Researcher: The target is a BPL/LPL catalytic domain-containing protein from unclassified Verrucomicrobiota, possibly just one domain of it.

Target sequence: MFHELIVIDDPTPRPGPLNMAVDEVLLTTARAAILRFYRWNAPSVSFGYCVRFDEAREIAGNRDVVRRWTGGGIVPHGEDLTYSIMSAENF

Starting minibinder: MKIEIAIAKVDFPDSDDEIQYKEGEVTVYVNGKEIVTPAYLLKIKEDGVTRYMVFVSIPFSFLQ

Co-folded model of the target and the binder:
């Protein structure tokens, strides 16, 4: 059985909520592994799924804020290249 | 600019939990330069299907 990887390089910077919505759709529909590179259209902060919004909002200052589907803490965006990998099987 | 990433098996504990979170590290090669950066991980079990997600940010300062 072959393992396949689909690579998506999204060249257009997008708002955080849209970036996270795409991650969600790909996660819930993945049959093969999907690697997506993407970019943010404004200074932003993503925070892990279990982090309280009030805590993230306070740290973000004037930056946009978005909850991500993965765990962990707070990650700055806007001057970064972000990628995510979604799979229905562990590699 | 060339970016190389390794996709490696992620060890999650055996568990009946439907959702697990983990933090780890990944190695990324940018034009041959090794960069180690945090990775944020998710495992979801739903209706007999297990799904995984990895999330990584590479600051532009690392891409110089």
């Amino acid at each position: 059985m072959f393992h396949e990887l689909i690579v998506i390089d999204d060249p257009t910077p997008r708002p955080g909520p849209l970036n996270m919505a795409v991650d969600e759709v790909l996660l819930t529909t993945a049959r093969a592994a999907i690697l997506r590179f993407y970019r943010w259209n404004a200074p932003s902060v993503s925070f892990g799924y279990c982090v309280r919004f009030d805590e993230a909002r306070e740290i973000a200052g004037n930056r946009d804020v978005v909850r991500r589907w993965t765990g962990g803490g707070i990650v700055p965006h806007g001057e970064d290249l972000t990628y995510s990998i979604m799979s229905a099987e562990n590699f | 600019m060339k970016i190389e990433i390794a996709i490696a098996k992620v060890d999650f504990p055996d568990s009946d939990d439907e959702i697990q979170y983990k933090e780890g590290e990944v190695t990324v090669y940018v034009n041959g330069k090794e960069i180690v950066t945090p990775a944020y991980l998710l495992k979801i079990k739903e209706d007999g299907v297990t799904r995984y997600m990895v999330f990584v940010s590479i600051p532009f300062s690392f891409l110089q």

Modeller: All structures and binding outcomes here are predictions, with no measurements behind them.

Researcher: Do p.Tyr21His, p.Phe55Tyr, p.Pro59Ala and p.Phe60Leu together loosen the binder's hold? Its Tyr21 lies against target Tyr49 and Cys50, Phe55 against target Arg68 and His77, and Pro59 and Phe60 by target Glu79.

Modeller: Yes, the predicted hold is reduced. Tyr55 adds hydrogen bonds to target Ser46 and His77, but His21 loses target Cys50 and Leu60 loses target Leu81. The lost packing may outweigh the new bonds.

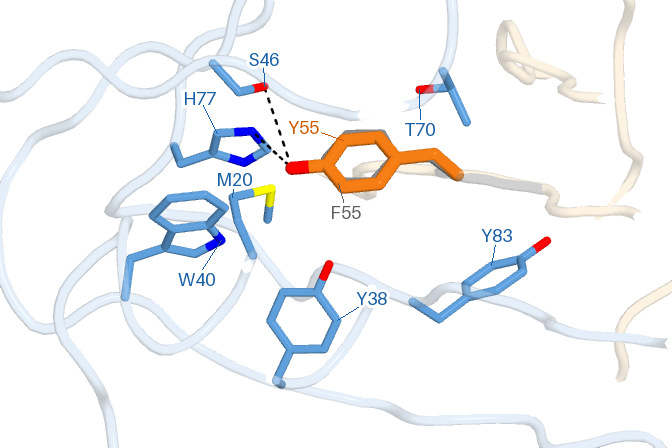
Replacement p.Phe55Tyr near target Ser46 and His77, with the old side chain gray, the new one orange and target residues blue. Dashes in these pictures mark polar contacts in a single prediction; a bond that most other predictions lack is treated as absent in the text.

Researcher: Does p.Leu41Glu strengthen or weaken binding? Leu41, on the binder's second strand, only grazes target Thr70 and Gly71.

Modeller: It is predicted to strengthen it, so this becomes the parent sequence. Glu41 still hardly touches them, but binder Glu23 and Tyr52 gain hydrogen bonds to target Gly73 and Glu89, respectively. The benefit may be indirect.

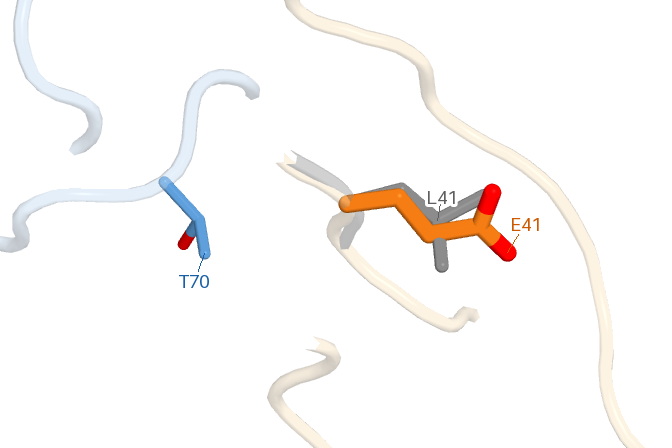
Replacement p.Leu41Glu beside target Thr70.

Researcher: Is a mutant with p.Glu18Pro, p.Glu41Phe and p.Phe55Met worth synthesizing? Glu18 has no stable contact, Glu41 little, and Phe55 rests on target Arg68, Thr70, His77 and Thr82.

Modeller: No, it is expected to bind worse. Phe41 reaches target Phe91, Met55 loses target Thr70, and Pro18 stays uninvolved. Their effects cannot be separated here.

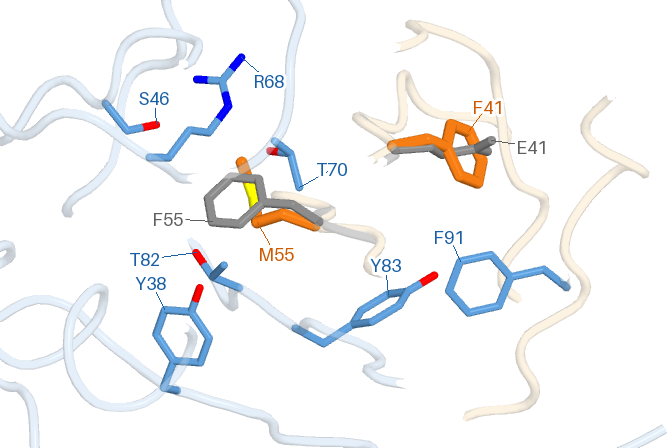
Replacements p.Phe55Met and p.Glu41Phe with target Arg68, Thr70 and Phe91.

Researcher: Do p.Val28Leu, p.Val49Lys and p.Val54Met help or hurt? Val28 skims target Tyr83, Val49 touches target Phe91, and Val54 pairs backbones with target Ile85.

Modeller: They hurt predicted binding badly. Leu28 and Met54 add packing, but Lys49 loses its contact and binder Thr50 unpairs from target Glu89. The bigger side chains may disturb that end of the strand pairing.

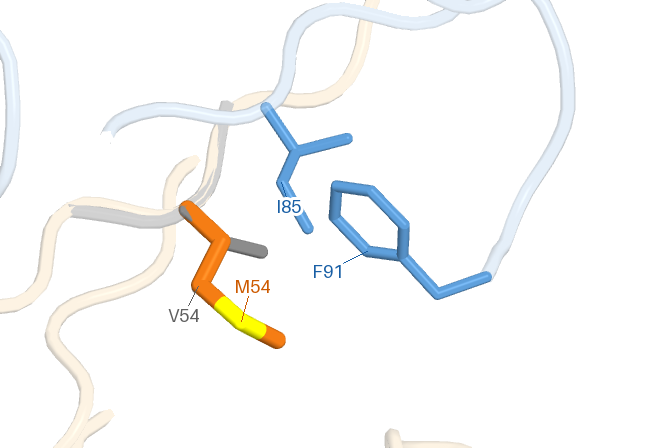
Replacement p.Val54Met near target Ile85 and Phe91.

Researcher: Gain, loss or wash for p.Met1Leu, p.Met53Leu, p.Phe55Met and p.Phe60Lys? Met1 is free, Met53 meets target Leu27 and Met86, Phe55 sits as before, and Phe60 lies along target Glu79 to Leu81.

Modeller: A predicted gain, and the new parent sequence. Leu53 keeps its contacts, Met55 drops target Thr70, and Lys60 forms a salt bridge with target Glu79. Binder Glu41 also bonds backbones with target Gly71. The charge pairing plausibly helps, though it isn't isolated.

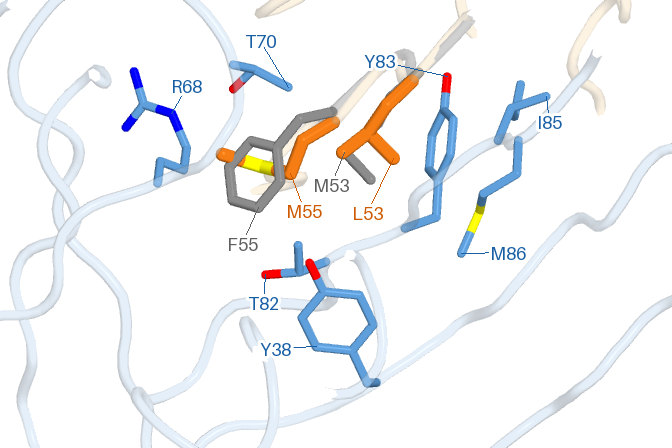
Replacements p.Phe55Met and p.Met53Leu with target Arg68, Thr82 and Met86.

Researcher: Do p.Glu23Lys, p.Ile44Gln and p.Ile58Leu reduce the hold? Glu23 brushes target Gly72, Ile44 brushes target Leu27, and Ile58 pairs with target Leu81 while leaning on target Tyr83.

Modeller: Yes, the predicted hold falls sharply. No reliable bound arrangement emerges, so contacts cannot explain why.

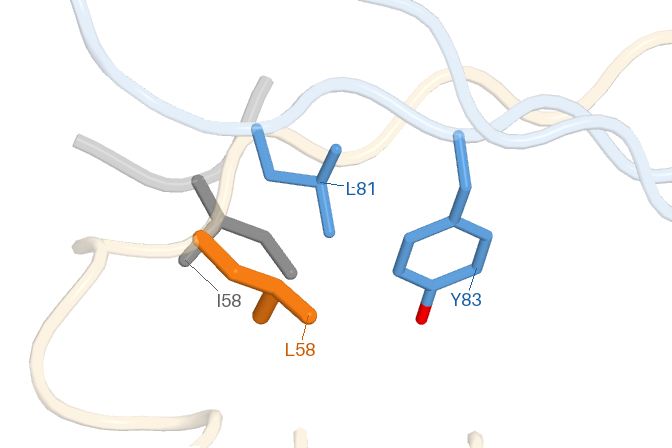
Replacement p.Ile58Leu with target Leu81 and Tyr83.

Researcher: Does p.Glu41Phe alone strengthen or weaken binding? Glu41 has its backbone bond to target Gly71.

Modeller: It is predicted to weaken it. That bond survives and Phe41 meets target Phe91, but binder Thr50 and Tyr52 lose hydrogen bonds to target Glu89. The ring may displace the target's end loop.

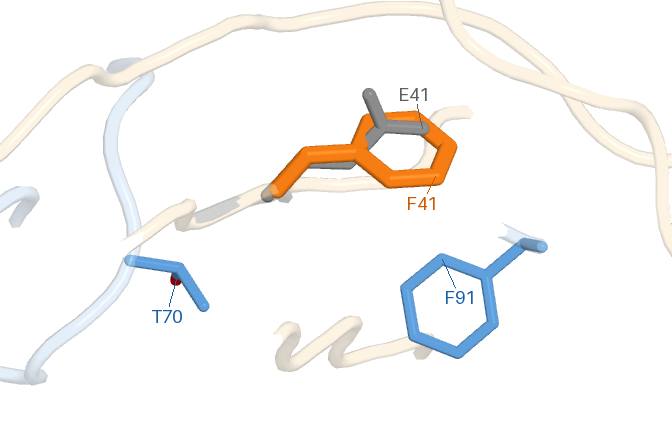
Replacement p.Glu41Phe with target Thr70 and Phe91.

Researcher: Is p.Ile58Trp worth making? Ile58, on the binder's third strand, sits against target Tyr83.

Modeller: No, its modelled binding is far worse. Trp58 keeps the backbone pairing and touches both target Leu81 and Tyr83. Extra contact evidently isn't enough; the indole is probably too bulky here.

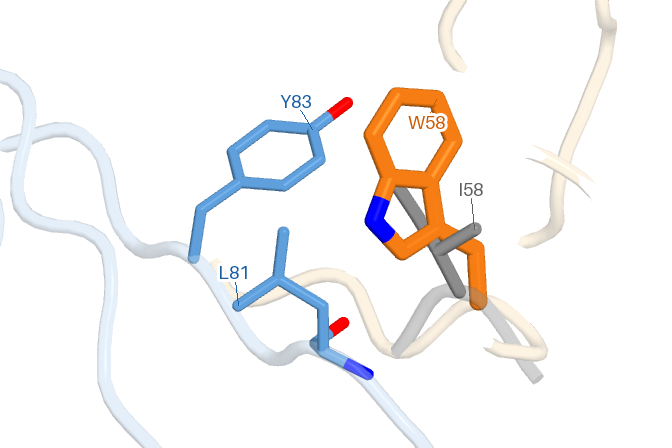
Replacement p.Ile58Trp with target Leu81 and Tyr83.

Researcher: Do p.Ile5Ala, p.Thr50Gln and p.Ile58Leu help or hurt? Ile5 contacts target Leu35 and Tyr83, Thr50 target Glu89, and Ile58 target Tyr83.

Modeller: They hurt greatly in the prediction. Ala5 gives up nearly all its contact, Gln50 shifts its packing to target Phe91, and Leu58 keeps the same partners. Uncovering the hydrophobic patch beneath position 5 is a likely contributor.

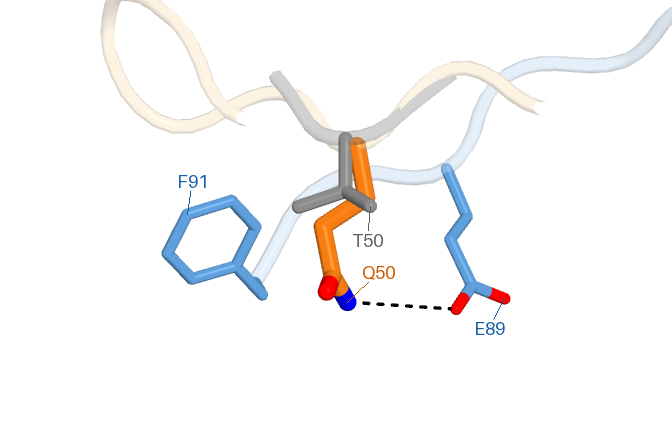
Replacement p.Thr50Gln with target Glu89 and Phe91.

Researcher: Gain, loss or wash for p.Ile5Phe, p.Tyr21Val, p.Tyr40Thr and p.Leu42Glu? Ile5 covers target Leu35, while the other three flank the target's loop from Arg68 to Gly72.

Modeller: A large predicted loss, with no trustworthy complex to inspect. Removing two aromatic rings and putting a charge beside target Trp69 could strip that loop of its cover.

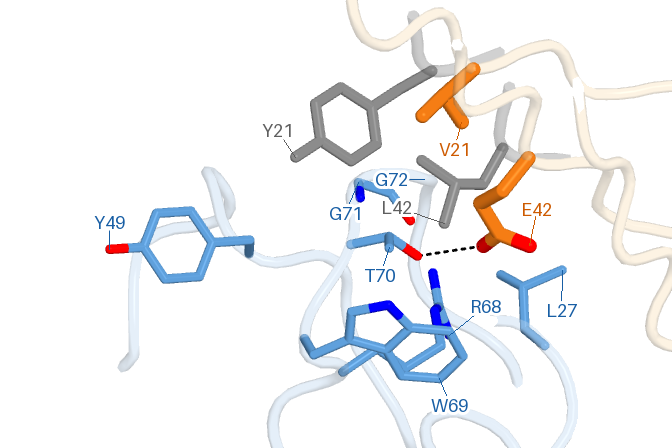
Replacements p.Tyr21Val and p.Leu42Glu around target Tyr49, Trp69 and Thr70.

Researcher: Do p.Lys9Arg, p.Lys22Ala and p.Ile44Leu loosen the hold? Lys9 has no lasting partner, Lys22 grazes target Gly71 and Gly72, and Ile44 grazes target Leu27.

Modeller: No, the predicted hold becomes firmer, making this the parent sequence. Arg9 hydrogen-bonds to the backbone of target Ala88 and lies against target Glu89. Leu44 and binder Tyr21 reach target Trp69, while Ala22 stays peripheral. Arginine's reach and better cover of the tryptophan may both contribute.

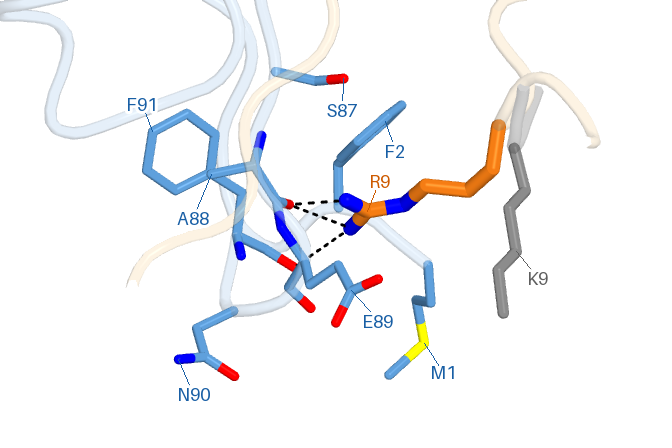
Replacement p.Lys9Arg near target Ala88 and Glu89.

Researcher: Do p.Arg9Gln, p.Ala22Val and p.Glu41Met strengthen or weaken binding? Arg9 holds target Ala88, while Ala22 and Glu41 border target Gly71.

Modeller: They are predicted to weaken it. Val22 and Met41 keep similar contacts, but Gln9 has no stable partner and binder Leu44 leaves target Trp69. Glutamine may be too short to replace arginine.

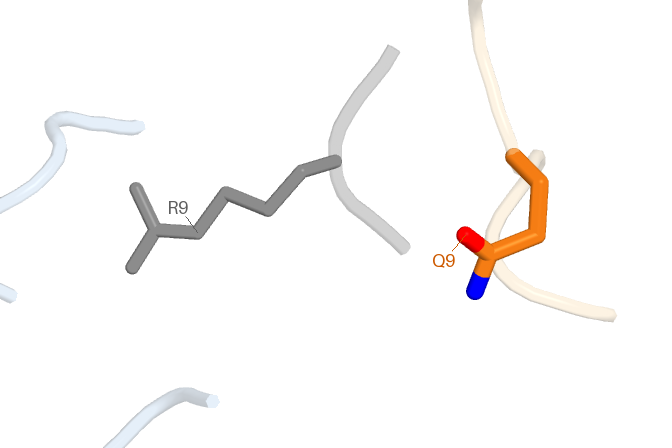
Replacement p.Arg9Gln, with the old binder laid onto the new pose and no target residue close enough to draw.

Researcher: Is p.Glu41Phe worth synthesizing in this parent sequence? Glu41 still bonds to target Gly71.

Modeller: No, it is expected to bind far worse. The bond remains, but binder Ile7, Tyr21 and Tyr40 lose target Leu5, Trp69 and Thr70, respectively. Again the ring seems to unsettle contacts elsewhere.

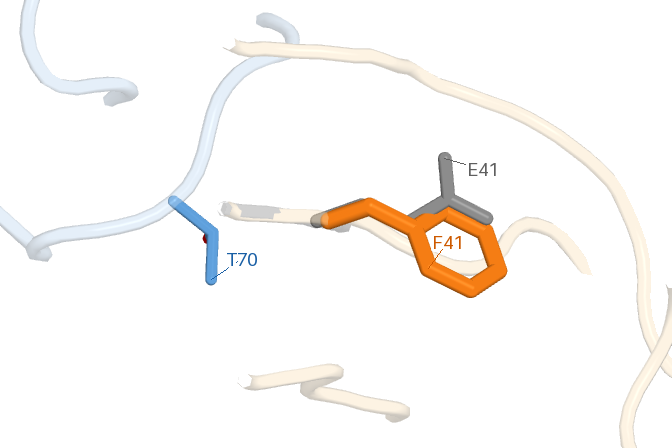
Replacement p.Glu41Phe beside target Thr70.

Researcher: Do p.Arg51Tyr, p.Leu53Ala and p.Val56Leu help or hurt? Arg51 bonds to the backbone of target Leu27 and Ala30, Leu53 contacts target Leu27 and Met86, and Val56 pairs with target Tyr83.

Modeller: They hurt predicted binding severely, leaving no dependable placement. Losing arginine's hydrogen bonds and leucine's bulk may detach the binder from the target's helix.

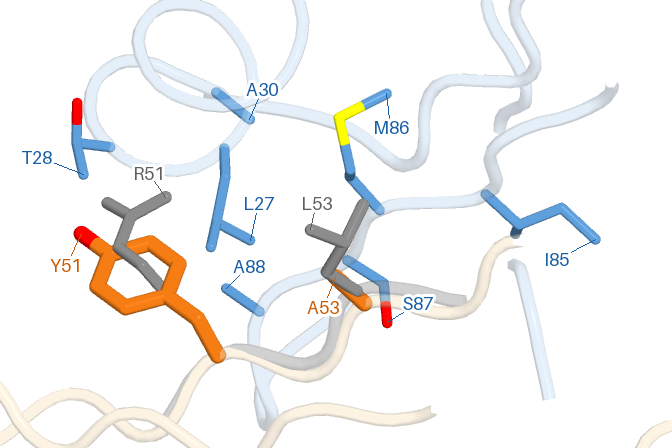
Replacements p.Arg51Tyr and p.Leu53Ala near target Leu27, Ala30 and Met86.

Researcher: Gain, loss or wash for p.Phe12Trp, p.Glu41Phe and p.Val54Met? Phe12 is unengaged, while Glu41 and Val54 bond backbones with target Gly71 and Ile85.

Modeller: A large computed loss. Trp12 bonds to target Asn90, and Phe41 and Met54 touch target Phe91, but binder Ile7 loses target Phe2, Leu5 and Ile85. Phe41 is already unfavorable alone, so the others' share is unclear.

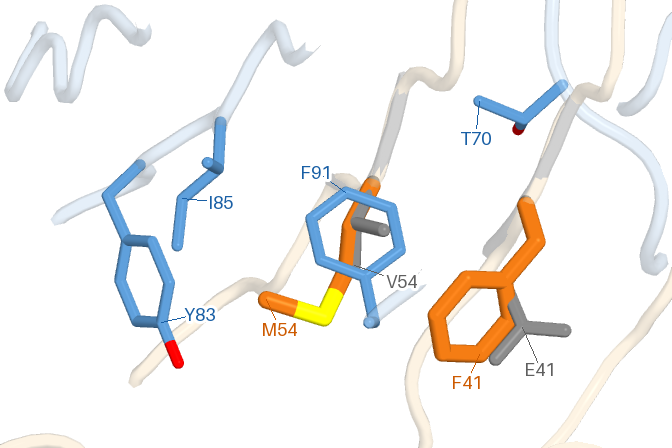
Replacements p.Val54Met and p.Glu41Phe with target Ile85 and Phe91.

Researcher: Do p.Arg9Ser, p.Leu44Trp and p.Val54Trp reduce the hold? The original residues engage target Ala88, Trp69 and Ile85, respectively.

Modeller: Yes, the modelled hold is much reduced. Ser9 loses contact, Trp44 turns to target Leu27 and Thr28, and Trp54 presses on target Ile85. Crowding may compound the missing arginine bond.

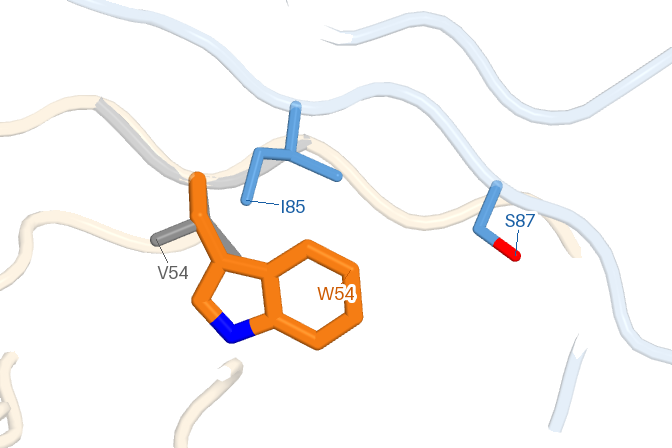
Replacement p.Val54Trp with target Ile85 and Ser87.

Researcher: Do p.Val28Ala, p.Leu42Ile and p.Ile58Leu strengthen or weaken binding? Val28 and Ile58 touch target Tyr83, and Leu42 touches target Trp69.

Modeller: They are predicted to weaken it greatly. Ala28 loses contact and Leu58 keeps its partners. Ile42 adds target Leu27 and Thr70, while binder Leu44 loses target Trp69. Thinner cover of both aromatic residues may be responsible.

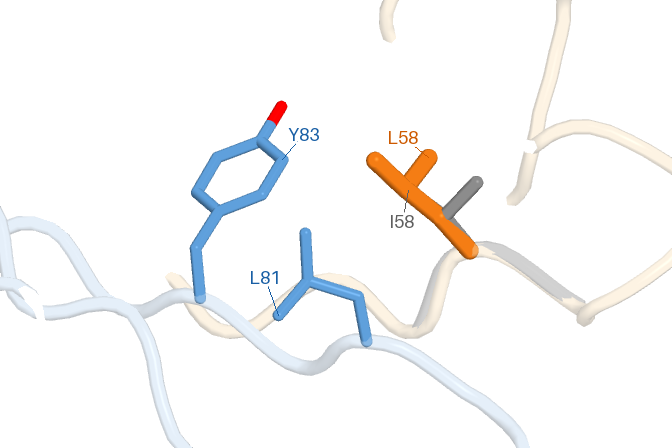
Replacement p.Ile58Leu with target Leu81 and Tyr83.

Researcher: Which design is best overall?

Modeller: The last parent sequence, predicted to bind far better than the start through a confidently modelled interface. It carries p.Met1Leu, p.Lys9Arg, p.Lys22Ala, p.Leu41Glu, p.Ile44Leu, p.Met53Leu, p.Phe55Met and p.Phe60Lys.

Final sequence: LKIEIAIARVDFPDSDDEIQYAEGEVTVYVNGKEIVTPAYELKLKEDGVTRYLVMVSIPKSFLQ

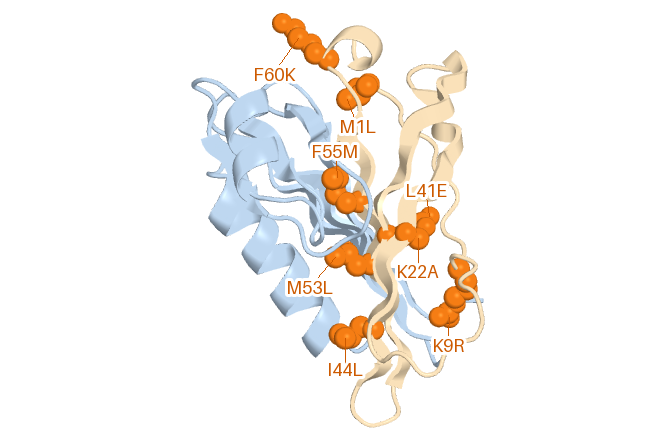
The final complex, target pale blue and binder pale orange, with side chains that differ from the start as orange spheres.

Researcher: What does this target want from a binder?

Modeller: The predictions favor a strand, binder residues 50 to 58, paired backbone to backbone with target Leu81 to Glu89. It carries moderate hydrophobic side chains: Leu53, Val54, Met55, Val56 and Ile58. Binder Ile5, Ile7 and Val28 cover the target's hydrophobic patch around Leu35, Tyr83 and Ile85. Binder Tyr21, Tyr40, Leu42 and Leu44 enclose the target's Trp69 loop.

At the edges, they favor long basic side chains: binder Arg9 and Arg51 for target backbone bonds, and Lys60 opposite target Glu79. Binder position 41 does best with glutamate.

Avoid phenylalanine at binder position 41 and tryptophan at 58, each unfavorable alone. Enlarging binder Val54, shortening Arg9 or putting leucine at 58 also accompanies weaker predicted binding, though only alongside other replacements.